The binder, a nanobody, covered a mostly nonpolar patch of the target, the bacterial chemotaxis protein CheW. Strands, loops and a short stretch of helix all contributed to this patch. Leucines, isoleucines, valines, prolines and aromatic rings gave it a greasy character, while exposed backbone groups offered places for hydrogen bonds. CheW is an adaptor that helps connect chemoreceptors to the kinase CheA.

Everything below, structures and outcomes alike, was computed rather than measured, and any of it could be mistaken.

Target sequence, CheW: MEAGKHLVKLRDFSTQLAERLKAAPQTAAEPTRLAVRIGAENYLLAMEQAGEIVSVPDIAPVPWTKPWYRGLANVRGRLVGVIDLMQLSGRPPLAADQASQMLVLGEALKVNAAILVTRAFGLRNLKDLEPVGRNGEGAPSWEAGRFRDLNGTVLTELDLGRLVTAEAFASIGI
Starting nanobody sequence: QVQLVETGGGLVQPGGSLRLSCTASGFLSSYEFMTWYRQAPGKQRELVAVIKTSSGDTNYTDSVRGRFTISRDNTKNMVYLQMNSLKPEDTAVYYCNVIFNPSWGQGTQVTVSS

Predicted starting complex, target first:
Amino acid sequence: MEAGKHLVKLRDFSTQLAERLKAAPQTAAEPTRLAVRIGAENYLLAMEQAGEIVSVPDIAPVPWTKPWYRGLANVRGRLVGVIDLMQLSGRPPLAADQASQMLVLGEALKVNAAILVTRAFGLRNLKDLEPVGRNGEGAPSWEAGRFRDLNGTVLTELDLGRLVTAEAFASIGI
Amino acid sequence: QVQLVETGGGLVQPGGSLRLSCTASGFLSSYEFMTWYRQAPGKQRELVAVIKTSSGDTNYTDSVRGRFTISRDNTKNMVYLQMNSLKPEDTAVYYCNVIFNPSWGQGTQVTVSS
Repeated sequence: MEAGKHLVKLRDFSTQLAERLKAAPQTAAEPTRLAVRIGAENYLLAMEQAGEIVSVPDIAPVPWTKPWYRGLANVRGRLVGVIDLMQLSGRPPLAADQASQMLVLGEALKVNAAILVTRAFGLRNLKDLEPVGRNGEGAPSWEAGRFRDLNGTVLTELDLGRLVTAEAFASIGI
Repeated sequence: QVQLVETGGGLVQPGGSLRLSCTASGFLSSYEFMTWYRQAPGKQRELVAVIKTSSGDTNYTDSVRGRFTISRDNTKNMVYLQMNSLKPEDTAVYYCNVIFNPSWGQGTQVTVSS
């Protein structure tokens, strides 16, 4: 990650608010996000909420669980629950050829889980993204703002902290 | 996070029986599932048994089906794993947990030796 490039376009809260206080230089570089594709959708993840991206190992099903909970996977001795985020969001299941990788959630979230992803495809700096429209009414609580990158790609910010605390996430049994 | 304590392991001859016990912080009724796992030397930790706490419905990995029984006692806030007809390949450290909990107990060692 090239932190210096993030810093060159600093934006403060400056300052209108703080006239005799221009004490503000400034915020560090704009936060960097991880861009991932899940099926046909693109998402932005905060780096501190993302752990690692690995190939999907064998998944052991757990009976009497909802279809979005695909089962347990072993990642170097760590057992994580594997999630189909599309199904959890009320959308069709992620196709097998679109689920070749998974993102293990960051340890700060205190949840042994991973989300199936199609692929990670880069980093984005929020300074290079243009905010676009609000999420529609009824969007899951974990889908935050939407943005367009310099190539015109629309990405939805996915708040993994809201995901792991959502009622739907806590209710995995049929 | 949930704290787990496993007890009841020991050394047993093939064909013998052991009963493992598990306590968790909080009430069992607060968790949809309780699970037992095991980790044999040099192998990955694997699922052994699961119980749905509301209904008492159970399921097992194929290698233990018919020999092991998971059960719970909500009054004592305990989960058990009754292990019968033990085989040397059942030798492992056994752990209980709840789904998504990142913390593990110390586990309890089961050794089946001829």

Residues are numbered sequentially along each chain, so the nanobody numbers may differ from standard antibody schemes.

In the starting model, the binder's CDR3 supplied Ile99 and Phe100, with Phe100 making the broadest contacts, among them the target's Tyr69, Val111 and Phe169. From CDR1, Glu32 and Phe33 reached the target's 171–173 stretch, and Phe33 also met Trp64 and Thr65. CDR2 lay near the target's Pro63 and Trp64, and framework residues such as Tyr37 and Leu47 rested against its Leu72. Each step below made one edit to the best design so far, called the reference.

## Step 1: Asp57Leu

Asp57, in CDR2, lay against the target's Trp64. The edit replaced its negative charge with a nonpolar side chain. By the model, the new design was about as likely to bind as the reference, which stayed unchanged. Leu57 still rested on Trp64, while the binder's Arg45 lost its contact with the target's Leu79. Leucine suits an aromatic neighbor, but any benefit was probably too small to show.

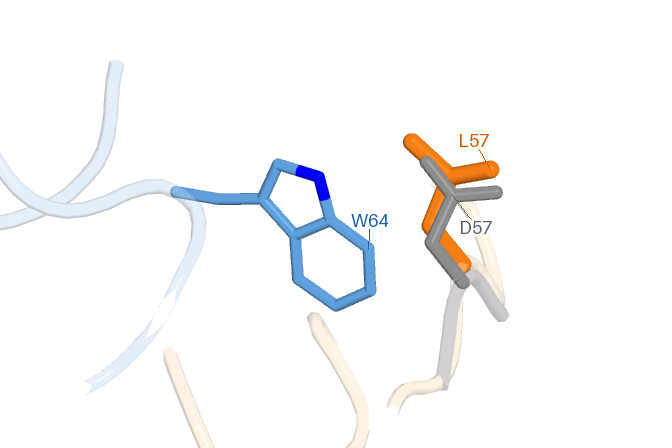
Asp57Leu beside the target's Trp64, with the old side chain in gray, the new one in orange and the target in blue. These views use one predicted model apiece and draw its polar contacts as dashes; the discussion ignores those that don't recur across predictions.

## Step 2: Asn101Gly

Asn101, in CDR3, only grazed the target's Asn112. The edit removed its side chain altogether. It was computed to be strongly unfavorable, and the reference was kept. The model reached no trustworthy arrangement of the complex, so there were no new contacts to interpret. Asn101's slight contact doesn't explain so large a loss; glycine's extra flexibility may have unsettled the loop.

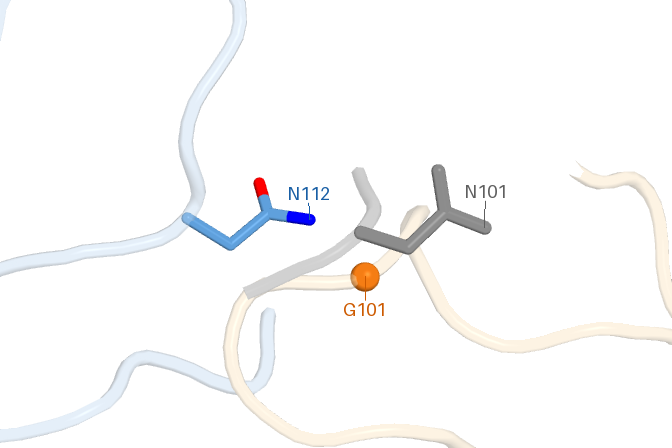
Asn101Gly, shown with the target's Asn112.

## Step 3: Phe33Arg

Phe33, in CDR1, packed against the target's Trp64, Thr65 and Gly173. The edit put a long, positively charged side chain in place of the aromatic ring. The result was much less likely to bind, by the model, and the reference stood. No dependable placement emerged for the new design. A likely reason is that a charged group was a poor substitute for a nonpolar ring beside Trp64.

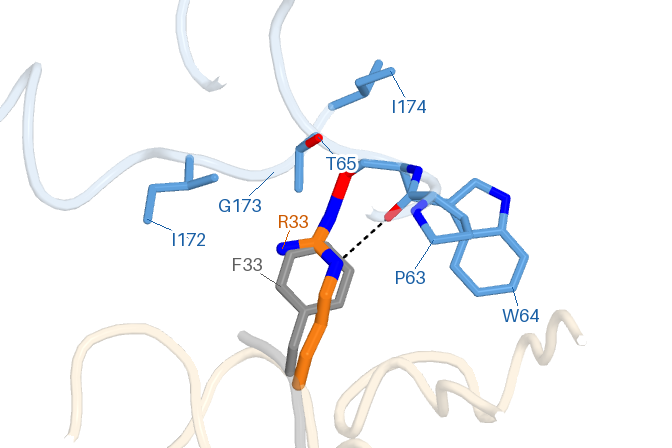
Phe33Arg, with the target's Pro63, Trp64, Thr65, Ile172, Gly173 and Ile174.

## Step 4: Asp57Thr

This step returned to Asp57 in CDR2, still in contact with the target's Trp64. Here the edit introduced a small, uncharged, polar side chain. It was predicted to impair binding, so Asp57 remained in the reference. Thr57 kept the contact with Trp64, but the binder's Phe33 lost its own contact with that residue. That loss may have contributed, though the contacts at position 57 itself don't explain the result.

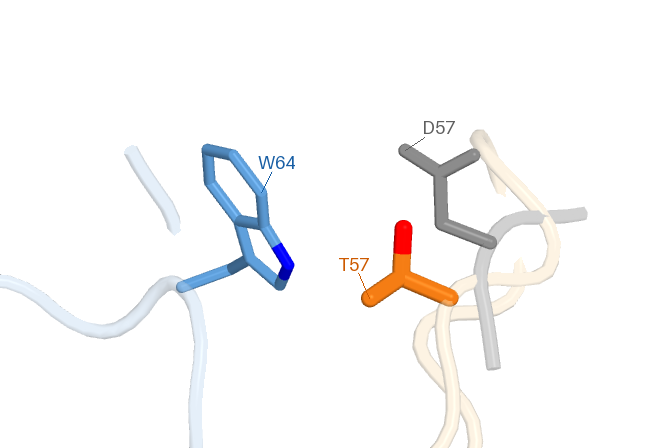
Asp57Thr next to the target's Trp64.

## Step 5: Phe100Ser

Phe100, in CDR3, packed on the target's Tyr69, Gly81, Ile83, Val111, Ala113, Phe169 and Ile172, and its backbone hydrogen-bonded with that of Asn112. The edit exchanged the large ring for a small polar side chain. The model computed this to be unfavorable, and the reference did not change. It gave no reliable position for the edited binder. Serine was probably too small and too polar to replace the ring's nonpolar contacts.

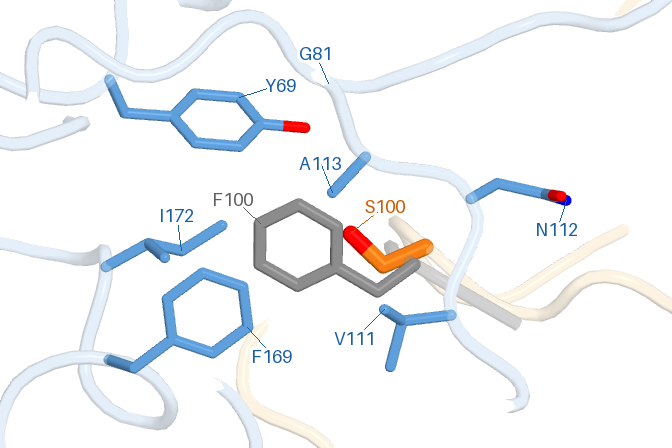
Phe100Ser among the target's Tyr69, Gly81, Val111, Asn112, Ala113, Phe169 and Ile172.

## Step 6: Glu32Arg

Glu32, in CDR1, packed on the target's Ser171 and Ile172, and its side chain hydrogen-bonded to the backbone of Ile172 and Gly173. The edit reversed its charge from negative to positive. Binding was predicted to be severely impaired, and Glu32 stayed. The model could not place the new complex with confidence. The likeliest loss was the acidic group that had bonded to the target's backbone.

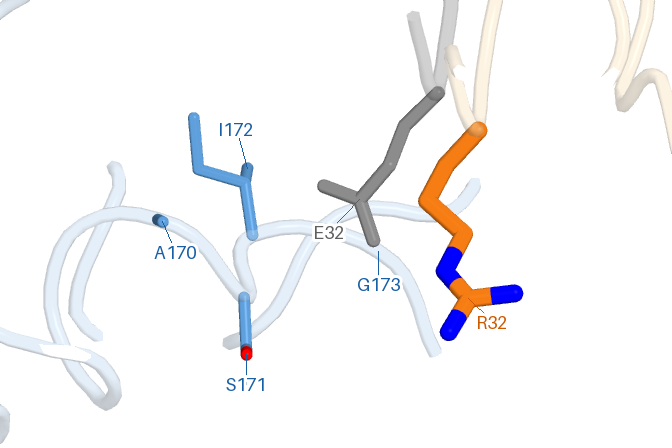
Glu32Arg facing the target's Ala170, Ser171, Ile172 and Gly173.

## Step 7: Thr58Val

Thr58, in CDR2, made only marginal contact with the target's Trp64. The edit swapped its hydroxyl for a methyl group, leaving the size nearly the same. The two designs were computed to be about equally favorable, so the reference carried on as before. Val58 met Trp64 just as lightly. With so little contact before or after, a small change in polarity probably had little to act on.

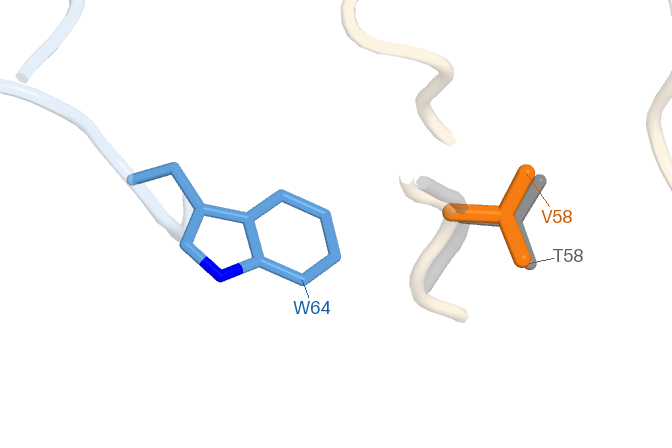
Thr58Val near the target's Trp64.

## Step 8: Asn101Lys

Asn101, in CDR3, still just brushed the target's Asn112. This time the edit brought in a longer side chain with a positive charge. By the model, the edited binder was far less likely to bind, and it was set aside. Again no credible arrangement appeared. The added positive charge lay near the target's Lys110, so repulsion may have played a part, though it could not account for the loss seen with glycine.

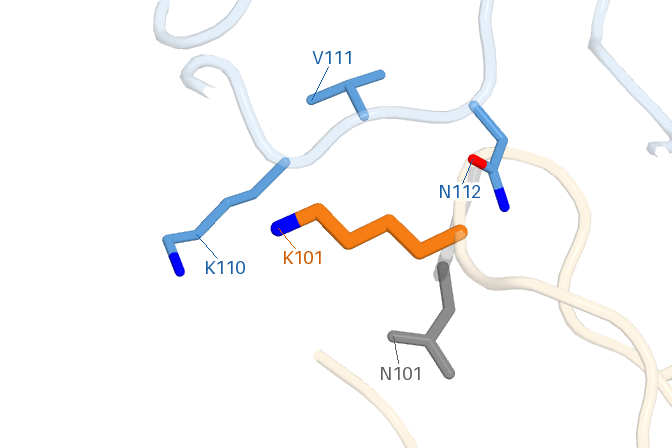
Asn101Lys, with the target's Lys110, Val111 and Asn112.

## Step 9: Ile99Phe

Ile99, in CDR3, packed on the target's Tyr69 and Ile172. The edit replaced a branched aliphatic side chain with a larger aromatic one. It was predicted to improve binding, and Phe99 was carried into the reference. The new ring kept both contacts and added Val62. Elsewhere, the binder's Arg45 lost its backbone hydrogen bond to Asn74 and its contact with Leu79. The wider nonpolar contact of Phe99 probably outweighed those losses.

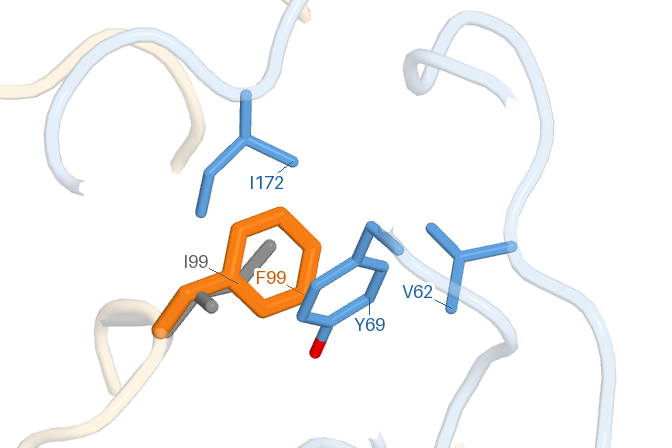
Ile99Phe with the target's Val62, Tyr69 and Ile172.

## Step 10: Asn101His

In the new reference, Asn101 still had only a faint contact with the target's Asn112. The edit substituted a ring that is bulkier but still polar. This was computed to be highly unfavorable, and Asn101 was retained. His101 did form a hydrogen bond from its backbone to Asn112, yet that brought no predicted gain. The contacts don't explain the result; as with glycine and lysine, the loop may simply have depended on asparagine.

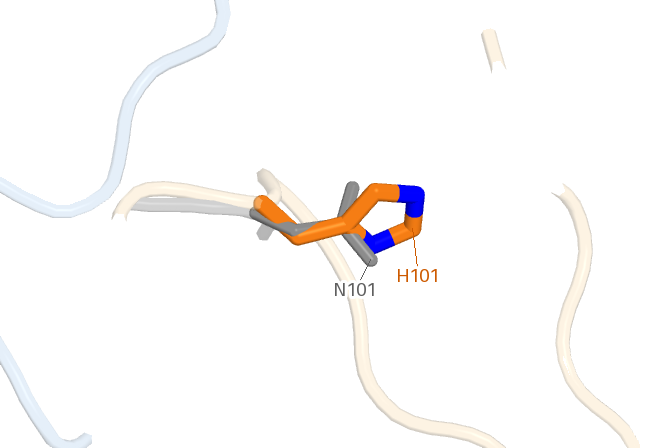
Asn101His, with no target residue close enough to be drawn.

## Step 11: Lys52Phe

Lys52, in CDR2, had at this point only a slight contact with the target's Ile174. The edit traded a long, charged side chain for an aromatic ring. The model rated the result much less likely to bind, and the reference kept Lys52. Phe52 packed on Thr65, Ile172 and Gly173, but the whole binder sat differently on the target. The bulky ring perhaps could not be accommodated in the original arrangement.

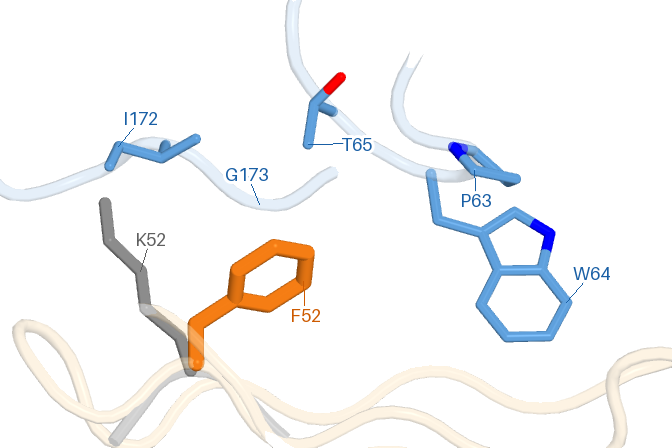
Lys52Phe, with the old binder laid onto the new pose and the target's Pro63, Trp64, Thr65, Ile172 and Gly173 drawn.

## Step 12: Phe33His

Phe33, in CDR1, packed on the target's Trp64, Thr65 and Gly173. The edit kept a ring but made it smaller and more polar. It was predicted to impair binding, and Phe33 stayed in place. The His33 side chain hydrogen-bonded to the backbone of Trp64, while the earlier packing was lost. One polar bond apparently did not make up for the nonpolar contact, which also fits the result with arginine.

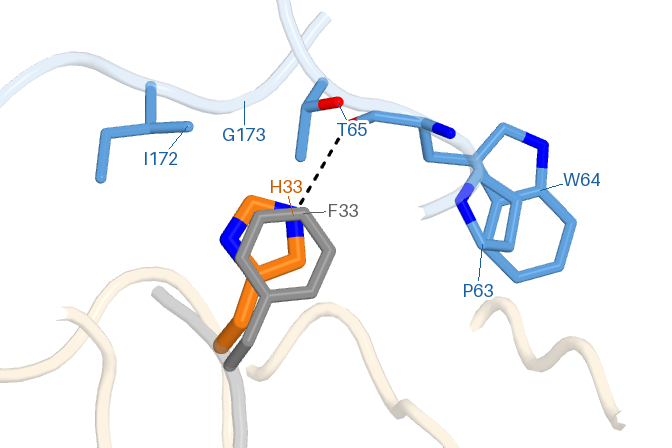
Phe33His near the target's Pro63, Trp64, Thr65, Ile172 and Gly173.

## Step 13: Glu32Trp

Glu32, in CDR1, packed on the target's Ser171, and its side chain hydrogen-bonded to the backbone of Ile172 and Gly173. The edit replaced the acid with a large aromatic side chain. The change was computed to be very unfavorable, so it went no further. The model offered no pose that could be trusted. Size was probably no substitute for the acidic group's hydrogen bonds.

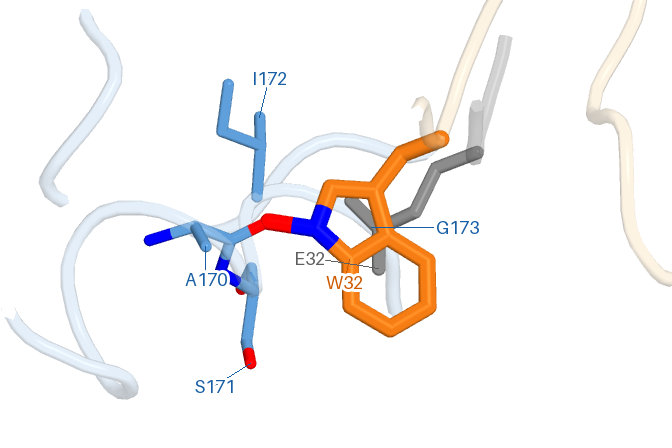
Glu32Trp, with the target's Ala170, Ser171, Ile172 and Gly173.

## Step 14: Phe100Tyr

Phe100, in CDR3, packed on the target's Tyr69, Gly81, Ile83, Val111, Ala113, Phe169 and Ile172, and shared a backbone hydrogen bond with Asn112. The edit kept the ring and added a hydroxyl. Binding was predicted to improve greatly, and Tyr100 joined Phe99 in the reference. Nearly all the packing remained, without Gly81, and the new side chain hydrogen-bonded to the backbone of Phe169. Phe33 also gained contact with Ile172. The added hydroxyl bond is the likeliest source of the gain.

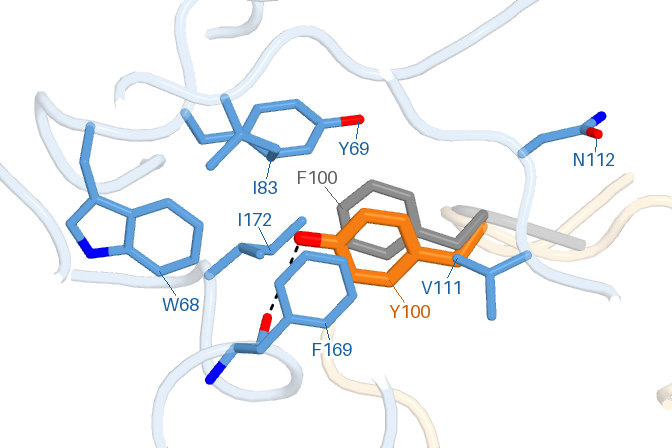
Phe100Tyr with the target's Trp68, Tyr69, Ile83, Val111, Asn112, Phe169 and Ile172.

## Step 15: Asn59Gly

Asn59, in CDR2, packed on the target's Pro63. The edit cut the residue back to glycine. The new design was more likely to bind, by the model, and Gly59 was carried forward with Phe99 and Tyr100. Gly59 itself only skimmed Pro63 and Trp64, but the backbone of neighboring Thr58 now hydrogen-bonded to Trp64. Removing the side chain may have let the strand of CDR2 settle into that bond.

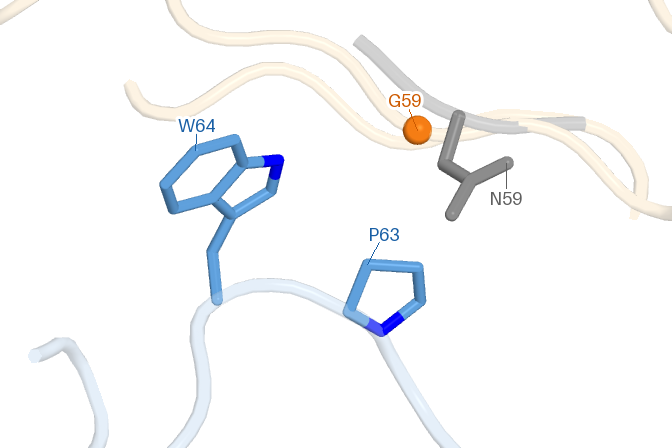
Asn59Gly beside the target's Pro63 and Trp64.

## Step 16: Tyr100Ile

Tyr100, in CDR3, packed on the target's Tyr69, Ile83, Val111, Ala113, Phe169 and Ile172. Its backbone bonded with that of Asn112, and its side chain with the backbone of Phe169. The edit left a nonpolar side chain with neither ring nor hydroxyl. It was predicted to impair binding drastically, and Tyr100 was kept. No convincing arrangement resulted. Isoleucine could not replace either the aromatic contact or the hydroxyl's hydrogen bond, and this edit cannot separate the two.

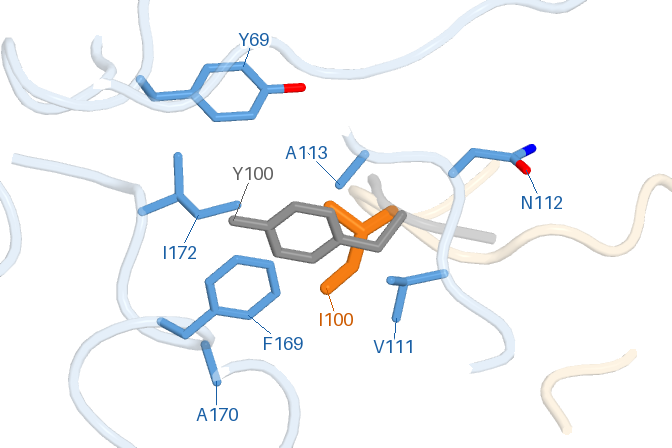
Tyr100Ile, with the target's Tyr69, Val111, Asn112, Ala113, Phe169, Ala170 and Ile172.

## Step 17: Glu32Tyr

Glu32, in CDR1, packed on the target's Ser171 and Ile172, with its side chain hydrogen-bonded to the backbone of Ile172 and Gly173. The edit introduced an aromatic ring with a hydroxyl. By the model, binding became far less likely, and the reference retained Glu32. Tyr32 packed on Ala170 and Ser171 and hydrogen-bonded to Ser171, but the bonds to Ile172 and Gly173 were gone. Those lost bonds probably mattered more than the new one.

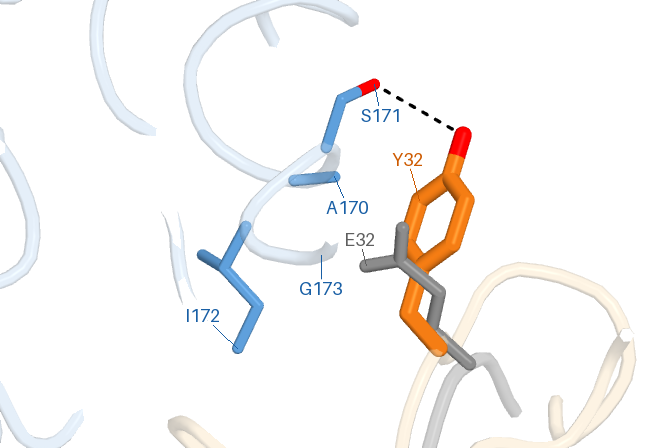
Glu32Tyr against the target's Ala170, Ser171, Ile172 and Gly173.

## Step 18: Pro102Leu

Pro102, in CDR3, packed on the target's Lys110. The edit replaced a rigid ring with a flexible nonpolar side chain. It was computed to be no more and no less favorable, to any meaningful degree, and Pro102 stayed. Leu102 touched Lys110, Val111 and Asn112, and the side chain of the binder's Gln1 hydrogen-bonded to the backbone of Lys110. The contacts don't explain why these additions brought no predicted gain.

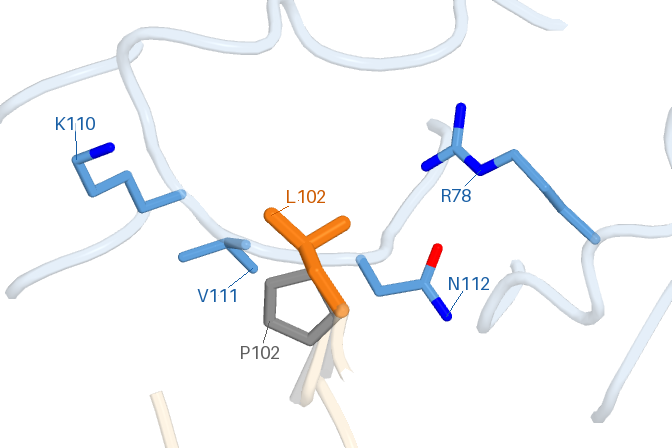
Pro102Leu, with the target's Arg78, Lys110, Val111 and Asn112.

## The final design

The best design was the reference from Step 15, which carried Ile99Phe, Phe100Tyr and Asn59Gly. It was computed to be far more favorable than the starting nanobody, and its modelled interface was a confident one.

Final nanobody sequence: QVQLVETGGGLVQPGGSLRLSCTASGFLSSYEFMTWYRQAPGKQRELVAVIKTSSGDTGYTDSVRGRFTISRDNTKNMVYLQMNSLKPEDTAVYYCNVFYNPSWGQGTQVTVSS

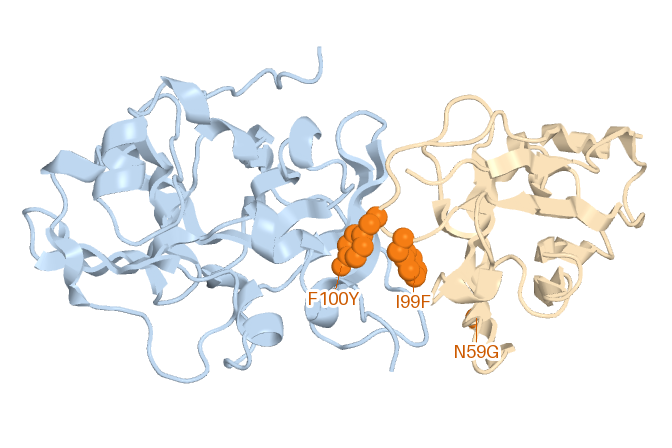
The whole final complex, with the target in pale blue, the binder in pale orange and the side chains that differ from the start as orange spheres.

## What this target wants from a binder

The predictions favor a CDR3 that meets the nonpolar patch with aromatic side chains. At position 100, tyrosine did best, combining broad packing with a hydrogen bond to the backbone of the target's Phe169. Phenylalanine was serviceable, while serine and isoleucine fared poorly. At position 99, phenylalanine was favored over isoleucine, probably for its wider reach across Val62, Tyr69 and Ile172.

In CDR1, they favor an acid at position 32 to bond with the backbone of the target's Ile172 and Gly173; arginine, tryptophan and tyrosine were all computed to be much worse. Position 33 favors a nonpolar aromatic side chain near Trp64, with arginine and histidine both predicted to impair binding.

In CDR2, glycine at position 59 was favored, perhaps because it lets the backbone of Thr58 approach Trp64. Lys52 is best left alone on present evidence, since phenylalanine, the only alternative tried, shifted the whole pose. Position 57 tolerated leucine but not threonine, for reasons the contacts leave unclear.

Small contacts call for caution too. Asn101 barely met the target, yet glycine, lysine and histidine were all predicted to be very harmful there, so the predictions favor keeping asparagine. By contrast, Thr58Val and Pro102Leu made little predicted difference. The framework contacts were never edited, so their importance remains open.